The target is a universal stress protein from Pseudomonadota: MYKRILVAIDGSDTSRHAFDAALALAKEHGAELQPFYVVENAAIYYNVPGYDPSVLRDQLVAQGNALAADFTKLMQAAGVKGATVMSEASSINDVSTLILDGAKAFGADLLVLGTHGRRGFRRLVLGSIAEQCVRHATLPVLLIPAAAHTDADQDL

The starting design is a 94-residue minibinder: SDATITVRAAGDDFLLSLTLREDRWSLHLEPSPDRRFPAGFAPPDDDVVGVAMSFPRAQMPESLRAAFRVFKRRYGLTDPRDDEFLEALIRRLQ

Folding the sequences together gives this model.
Amino acid sequence: MYKRILVAIDGSDTSRHAFDAALALAKEHGAELQPFYVVENAAIYYNVPGYDPSVLRDQLVAQGNALAADFTKLMQAAGVKGATVMSEASSINDVSTLILDGAKAFGADLLVLGTHGRRGFRRLVLGSIAEQCVRHATLPVLLIPAAAHTDADQDL
Amino acid sequence: SDATITVRAAGDDFLLSLTLREDRWSLHLEPSPDRRFPAGFAPPDDDVVGVAMSFPRAQMPESLRAAFRVFKRRYGLTDPRDDEFLEALIRRLQ
Repeated sequence: MYKRILVAIDGSDTSRHAFDAALALAKEHGAELQPFYVVENAAIYYNVPGYDPSVLRDQLVAQGNALAADFTKLMQAAGVKGATVMSEASSINDVSTLILDGAKAFGADLLVLGTHGRRGFRRLVLGSIAEQCVRHATLPVLLIPAAAHTDADQDL
Repeated sequence: SDATITVRAAGDDFLLSLTLREDRWSLHLEPSPDRRFPAGFAPPDDDVVGVAMSFPRAQMPESLRAAFRVFKRRYGLTDPRDDEFLEALIRRLQ
């Protein structure tokens, strides 16, 4: 029986499917759920004079805060306790490390991730973040595939 | 050790693959190709492969049961014989 579930989110449809599965599981187990949002201030190409890189960071943080508010409402409606945590990645891209460290800090006994999948056992395609999480995790990792679209439709 | 144990099982509604490697299970669950969905259910897109999970050996059967509950919810599986099949499999793997 899981007691403390962490679900990694980034606002994508893939991460929303992972959140929905984690929410249902948390409700069934009476578990606390922590959505974990990583702010990826990726290397920003600054070829426009006068561009302020903090503007993108502030937009990403605002988006994360709005998502956290939405998840709080969904969790309250489901009677599931918890709060969204936000963490900011460095320019070196430690996203999987931040997720696993966040799981440890929360005392999670389950990590839930979204992935892109295809039919068949050998066709599950992990994004680099999910693959690194699975490779280095010491706790159970539940992978929730979402529908794949053409590569032109994907942000990752 | 590189010893790998693979278990494949086919229920009426699902296919299951479990692989034990280096003290961790890798689980894949997908709907059977011939699976009939309940009336009015809209299944996920054809590109979805079901549910996967990686977990320490010591946390089977809890992890397997949890993944299966998520899988059943995702695909609208309600037949209690699927649960009976899973529990029988768990007993054999313990």

The site centres on the target's V141–P145 strand and the residues leading into it, from A137 onward. On one side lies the R118–R122 loop, which displays F121 among arginines. On the other are the N-terminal M1 and Y2 and a helix bearing A24, L25 and E28. The starting binder pairs its fourth strand with the target's strand, reaches the loop with its sheet and residues 47–49, and lays its first helix against the N-terminus and helix.

All structures and binding effects here come from computation rather than measurement. Changes always refer to the binder, and each mutant is built on and compared with the template, the best design up to that point.

## Mutant 1

The H28E+R69E variant is predicted to bind more strongly than the starting design. Binder H28 rests against target F121 and L124, whereas the glutamate only grazes the F121–L124 stretch. Binder position 69 gives up a salt bridge with target E28, leaving like charges close together. These contacts do not explain the gain, though an acid at position 28 may suit the arginine-rich loop. Both changes enter the template.

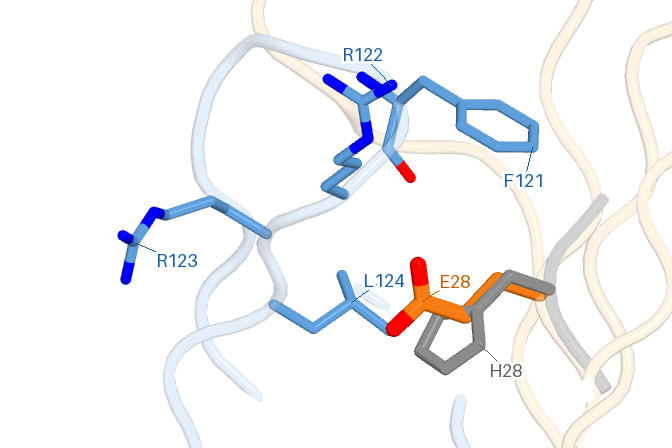
H28E beside target F121, R122, R123 and L124, with the old side chain gray, the new one orange and the target's residues blue. Throughout, dashed lines are the polar contacts of just the one model drawn; the text counts only contacts that most of the models share.

## Mutant 2

A52Y+V70S is expected to be a much worse binder. The tyrosine keeps the backbone hydrogen bond to target L143 and reaches target L124 and P145. Serine 70, however, loses the valine's contact with target L25, and binder S17 and E30 each lose a contact with target F121. Lost hydrophobic contact, crowding at the paired strand, or both could be responsible.

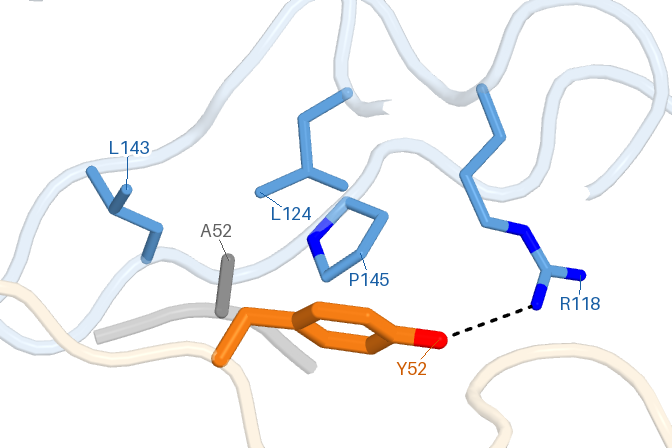
A52Y with target R118, L124, L143 and P145.

## Mutant 3

In the modelled complex, V51R+A52W+A66M binds less favorably than the template. Binder V51 skims the target's strand, while the arginine makes no lasting contact. Tryptophan 52 keeps the backbone bond to target L143 but leans on target L124 and P145, and methionine 66 adds target M1 to its contact with Y2. The binder shifts, gaining a salt bridge from its E22 to target R135 while its R24 loses a hydrogen bond to target L139. A large ring at 52 may be hard to fit without moving the sheet.

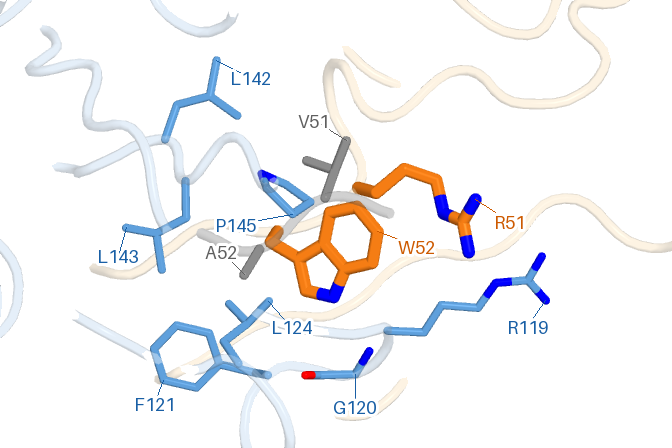
V51R+A52W amid target F121, L124, L142, L143 and P145.

## Mutant 4

Under G50L+A52P+S54W, predicted binding is far worse, and the binder cannot be placed reliably. In the template, G50 lies lightly against target P145, while A52 and S54 make backbone hydrogen bonds with target L143 and V141. Proline has no amide hydrogen and fits poorly within a strand, so disrupted pairing is a plausible cause, as is the added bulk on either side.

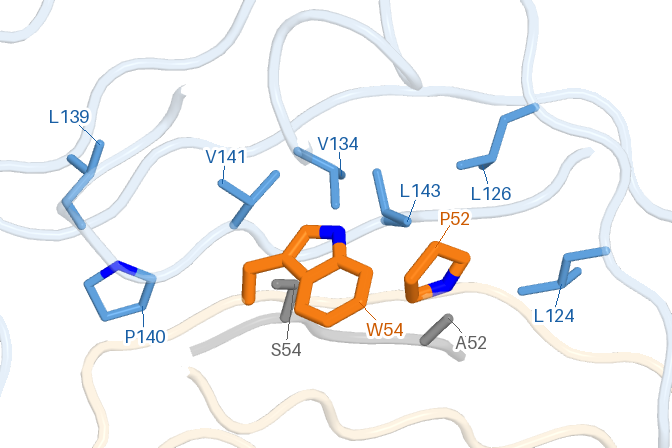
A52P+S54W laid onto the template's pose, near target L124, P140, V141 and L143.

## Mutant 5

Taken as a set, V48F+S63T+R73Q is predicted to disfavor binding strongly. No dependable pose emerges, so only the old contacts are known: binder V48 against target P145–A147, S63 hydrogen-bonded to target Y2, and R73 against target A24. Separate parts of the interface change at once, and the loss cannot be assigned to any one.

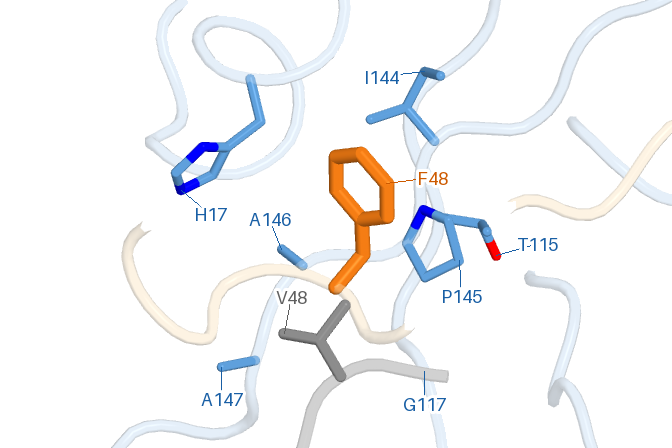
V48F laid onto the template's pose, near target H17, P145, A146 and A147.

## Mutant 6

The V49D+G50S+V51I form is expected to grip the target less tightly. Binder V49 nestles against target G117–R119 and L124. The aspartate hydrogen-bonds to the backbone of target R118 and touches P145, but gives up that nonpolar packing, which may be the cost. Positions 50 and 51 stay at the fringe of the target's strand.

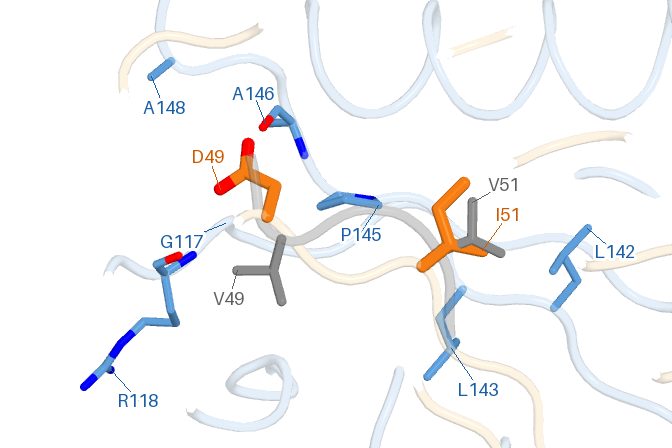
V49D+V51I with target G117, R118, L142, L143 and P145.

## Mutant 7

S26N+P43E+A66V is predicted to bind more strongly than the template. Binder positions 26 and 43 have no persistent contact before or after. Valine 66 keeps the alanine's contact with target Y2 and extends to L25, and binder M53 now meets Y2 as well, although binder S17 and E30 leave target F121. Better filling of the hydrophobic patch is the likeliest explanation, but A66V is not tested alone. All three changes are carried forward.

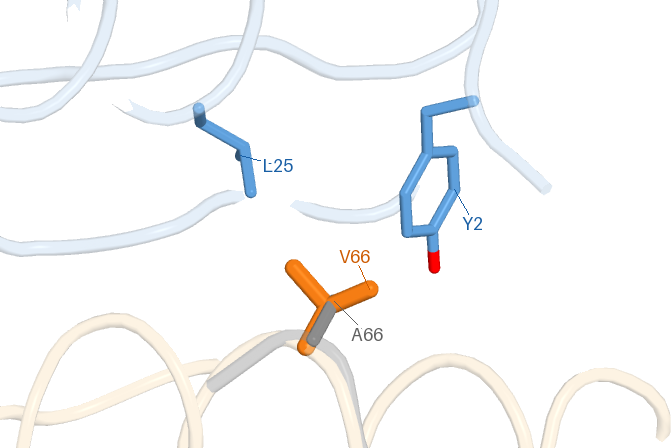
A66V with target Y2 and L25.

## Mutant 8

M53K+E62M is computed to be a far poorer binder, and its position on the target is unresolved. In the template, M53 lies against target Y2 and L142, and E62 hydrogen-bonds to the backbone of target M1 and Y2. The mutant puts a charge into a hydrophobic spot and removes the carboxylate that holds the N-terminus. Either could be costly.

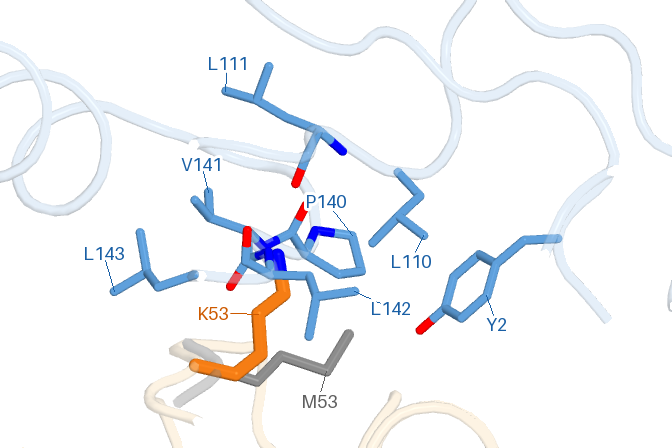
M53K laid onto the template's pose, among target Y2, L110, V141 and L142.

## Mutant 9

As modelled, R21V+V48G+Q59D binds more favorably than the template. Binder position 21 stays clear of the target. V48 has no regular contact in this template, and the glycine just brushes target R118. Aspartate 59 touches target P140 less than the glutamine does, while binder E28 settles against target F121. The direct contacts explain little, though glycine may let the binder's loop adjust to the target's. The template takes all three changes.

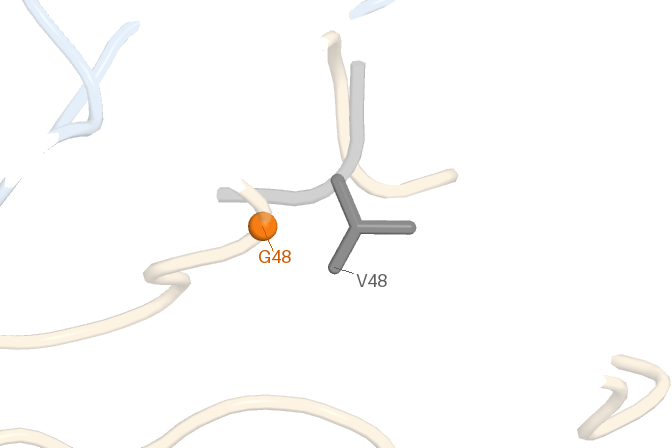
V48G, with no target residue close enough to be drawn.

## Mutant 10

With N26V+E43L+V66L, computed binding is worse. Binder N26 touches target F121 in the current template, and valine does the same. Leucine 43 only grazes target H149. Leucine 66 reaches beyond target Y2 and L25 to H29 and L110, yet binder V49 loses its backbone bond to target R118 and its contact with R119 and G120. A larger residue on the helix may unsettle the far side of the interface.

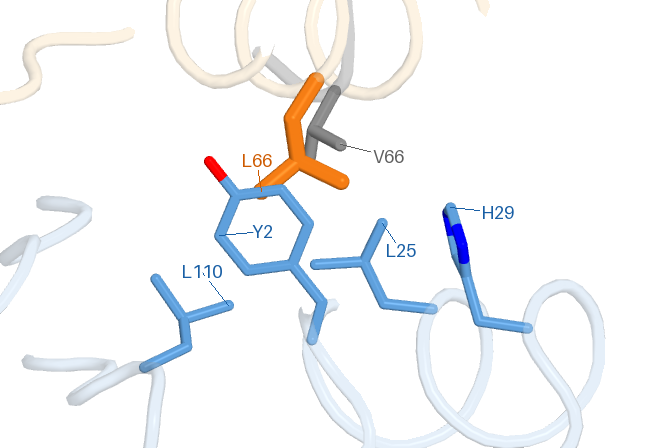
V66L with target Y2, L25, H29 and L110.

## Mutant 11

Together, the changes in N26M+A42L+V66F appear to disfavor binding in the modelled complex. Methionine 26 preserves the contact with target F121, and position 42 remains away from the target. Phenylalanine 66 adds target L110 to Y2 and L25, but binder R73 loses target A24. The ring may prop the helix away, consistent with limited room at 66, although position 26 again changes alongside it.

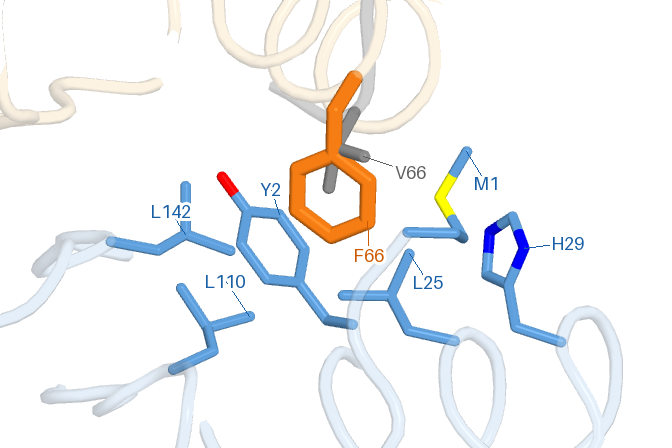
V66F with target Y2, L25, L110 and L142.

## Mutant 12

The R24N+E28Y+E62I form is predicted to hold the target less tightly. Binder R24 hydrogen-bonds to the backbone of target A137 and L139, and binder E28 lies against target G120 and F121, bonding to the latter's backbone. Neither replacement keeps a regular contact. Isoleucine 62 touches target Y2 but loses the hydrogen bond to M1. Losing these polar links to exposed backbone probably accounts for the decline.

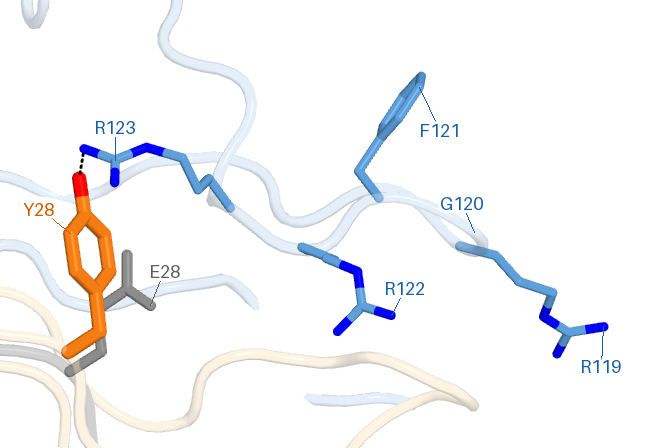
E28Y beside target G120, F121 and R122.

## Mutant 13

P38Y+E43P+V49W is expected to bind more weakly than the template. Tyrosine 38 makes new contact with target L124 and V134, and position 43 makes none. Tryptophan 49 trades the valine's backbone bond and packing along target R118–G120 for contact with L124. The binder moves, and its E28 gains a salt bridge with target R122, but its R24 releases target A137 and L139. The new rings seem to displace a better arrangement.

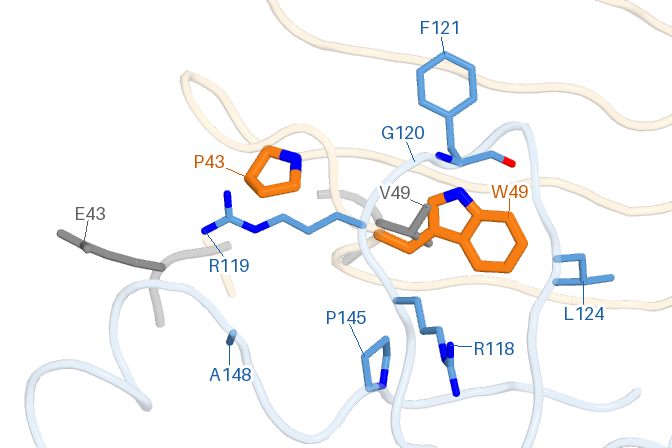
E43P+V49W with target R118, R119, G120 and L124.

## Mutant 14

R24L+M53F+R74W makes a much worse binder, as predicted. Leucine 24 cannot make the arginine's hydrogen bonds to target A137 and L139. Phenylalanine 53 broadens its contact from target Y2 and L142 to L110, P140 and V141. Tryptophan 74 touches target H17 and P145 but loses the hydrogen bond to the P145 backbone, and binder V49 loses its bond to target R118. Extra hydrophobic contact apparently does not repay the missing hydrogen bonds.

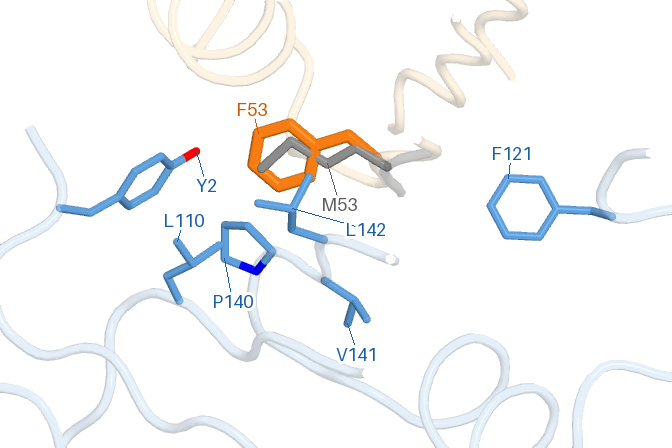
M53F among target Y2, L110, P140, V141 and L142.

## Mutant 15

In the computed complex, A42S+F55M+R73L binds less favorably. Position 42 stays out of contact, and methionine 55 takes over the phenylalanine's contact with target P140. The clearest difference is at 73, where arginine lies along target A24 and forms a salt bridge with target E28, while leucine scarcely reaches A24. Length and positive charge both seem useful here, though binder E28 and V49 also lose some contact with the target's loop.

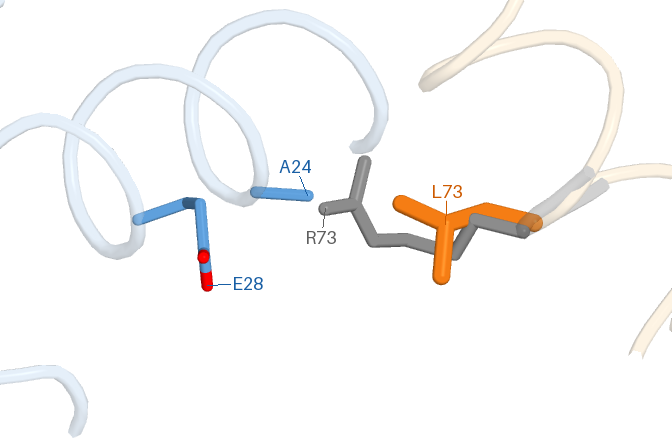
R73L with target A24 and E28.

## Mutant 16

Under R24E+P38L+S63A, binding is expected to be far worse. Glutamate 24 cannot donate hydrogen bonds to the backbone carbonyls of target A137 and L139, and alanine 63 lacks the hydroxyl that bonds to target Y2. Position 38 makes no contact either way. Binder E28 and V49 also loosen from the target's loop. Every replacement of R24 loses the same bonds, which suggests they matter, though none is tested alone.

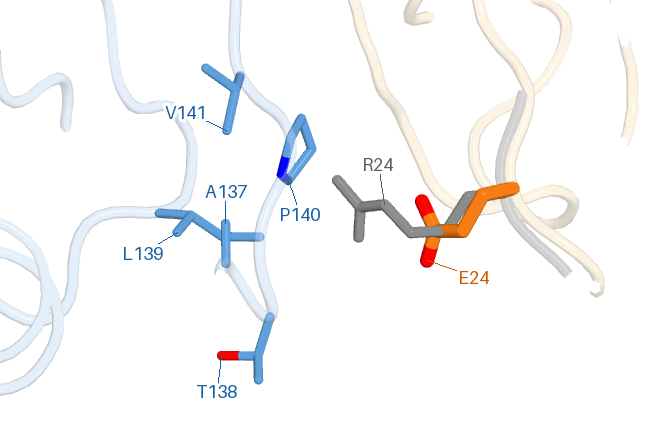
R24E near target A137, T138 and L139.

## Mutant 17

As a group, A42V+D45N+D47Y is predicted to be roughly binding-neutral. Valine 42 and asparagine 45 pick up target A147 and A148, respectively. Tyrosine 47 gives up the aspartate's salt bridge with target R118, while binder D46 forms one with target R119, and binder N26 and E28 leave target F121. Gains and losses seem to cancel, and the template is unchanged.

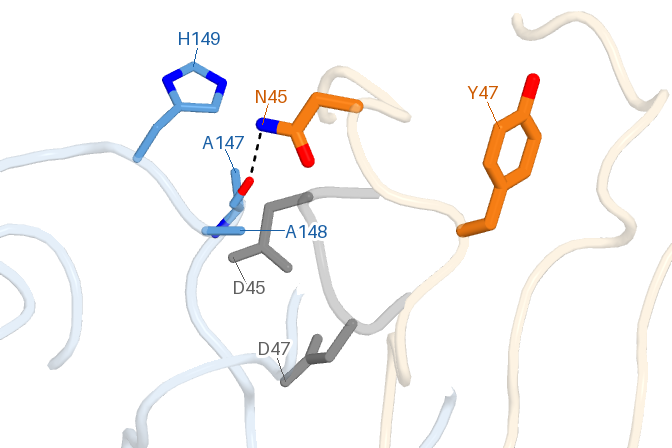
D45N+D47Y near target A147, A148 and H149, with the old binder laid onto the new pose.

## The resulting design

The best design is mutant 9, which differs from the start by R21V+S26N+H28E+P43E+V48G+Q59D+A66V+R69E. It is predicted to bind far better than the starting design, with a confidently modelled interface.

Its sequence is: SDATITVRAAGDDFLLSLTLVEDRWNLELEPSPDRRFPAGFAEPDDDGVGVAMSFPRADMPESLRVAFEVFKRRYGLTDPRDDEFLEALIRRLQ

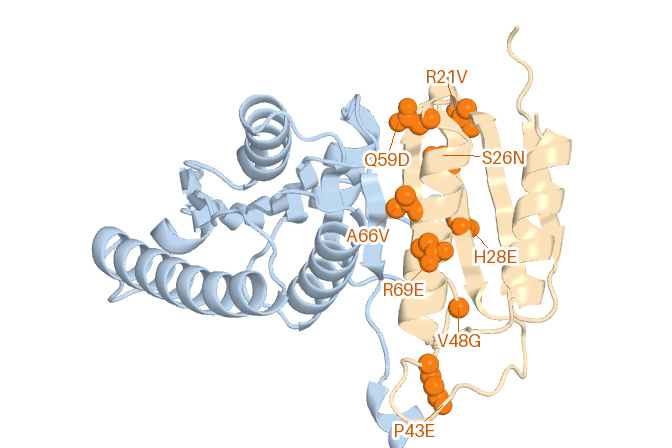
The whole final complex, with the target pale blue, the binder pale orange and side chains that differ from the start as orange spheres.

## What this target wants

Because every mutant combines changes, preferences at single positions are inferences. The predictions favor an intact binder strand paired with target V141 and L143, with small residues at 52 and 54. Beside it, they favor methionine at 53 and valines at 66 and 70 against the hydrophobic patch of target Y2, L25 and L142, while binder F55 and P56 cover target P140.

Around this core, they favor polar side chains that reach exposed groups: binder R24 to the backbone of target A137 and L139, E62 to the backbone of M1, S63 to Y2, R73 to target E28, and R74 to the backbone of P145. At the target's arginine-rich loop, they favor a compact hydrophobic residue at binder 49, glycine at 48 and glutamate at 28. The salt bridge from binder D47 looks replaceable.

The main things to avoid are proline in the paired strand, large rings at 49 or 52, anything bigger than valine at 66, and a charge at 53. Above all, the predictions discourage trading hydrogen bonds to the target's backbone for extra hydrophobic bulk.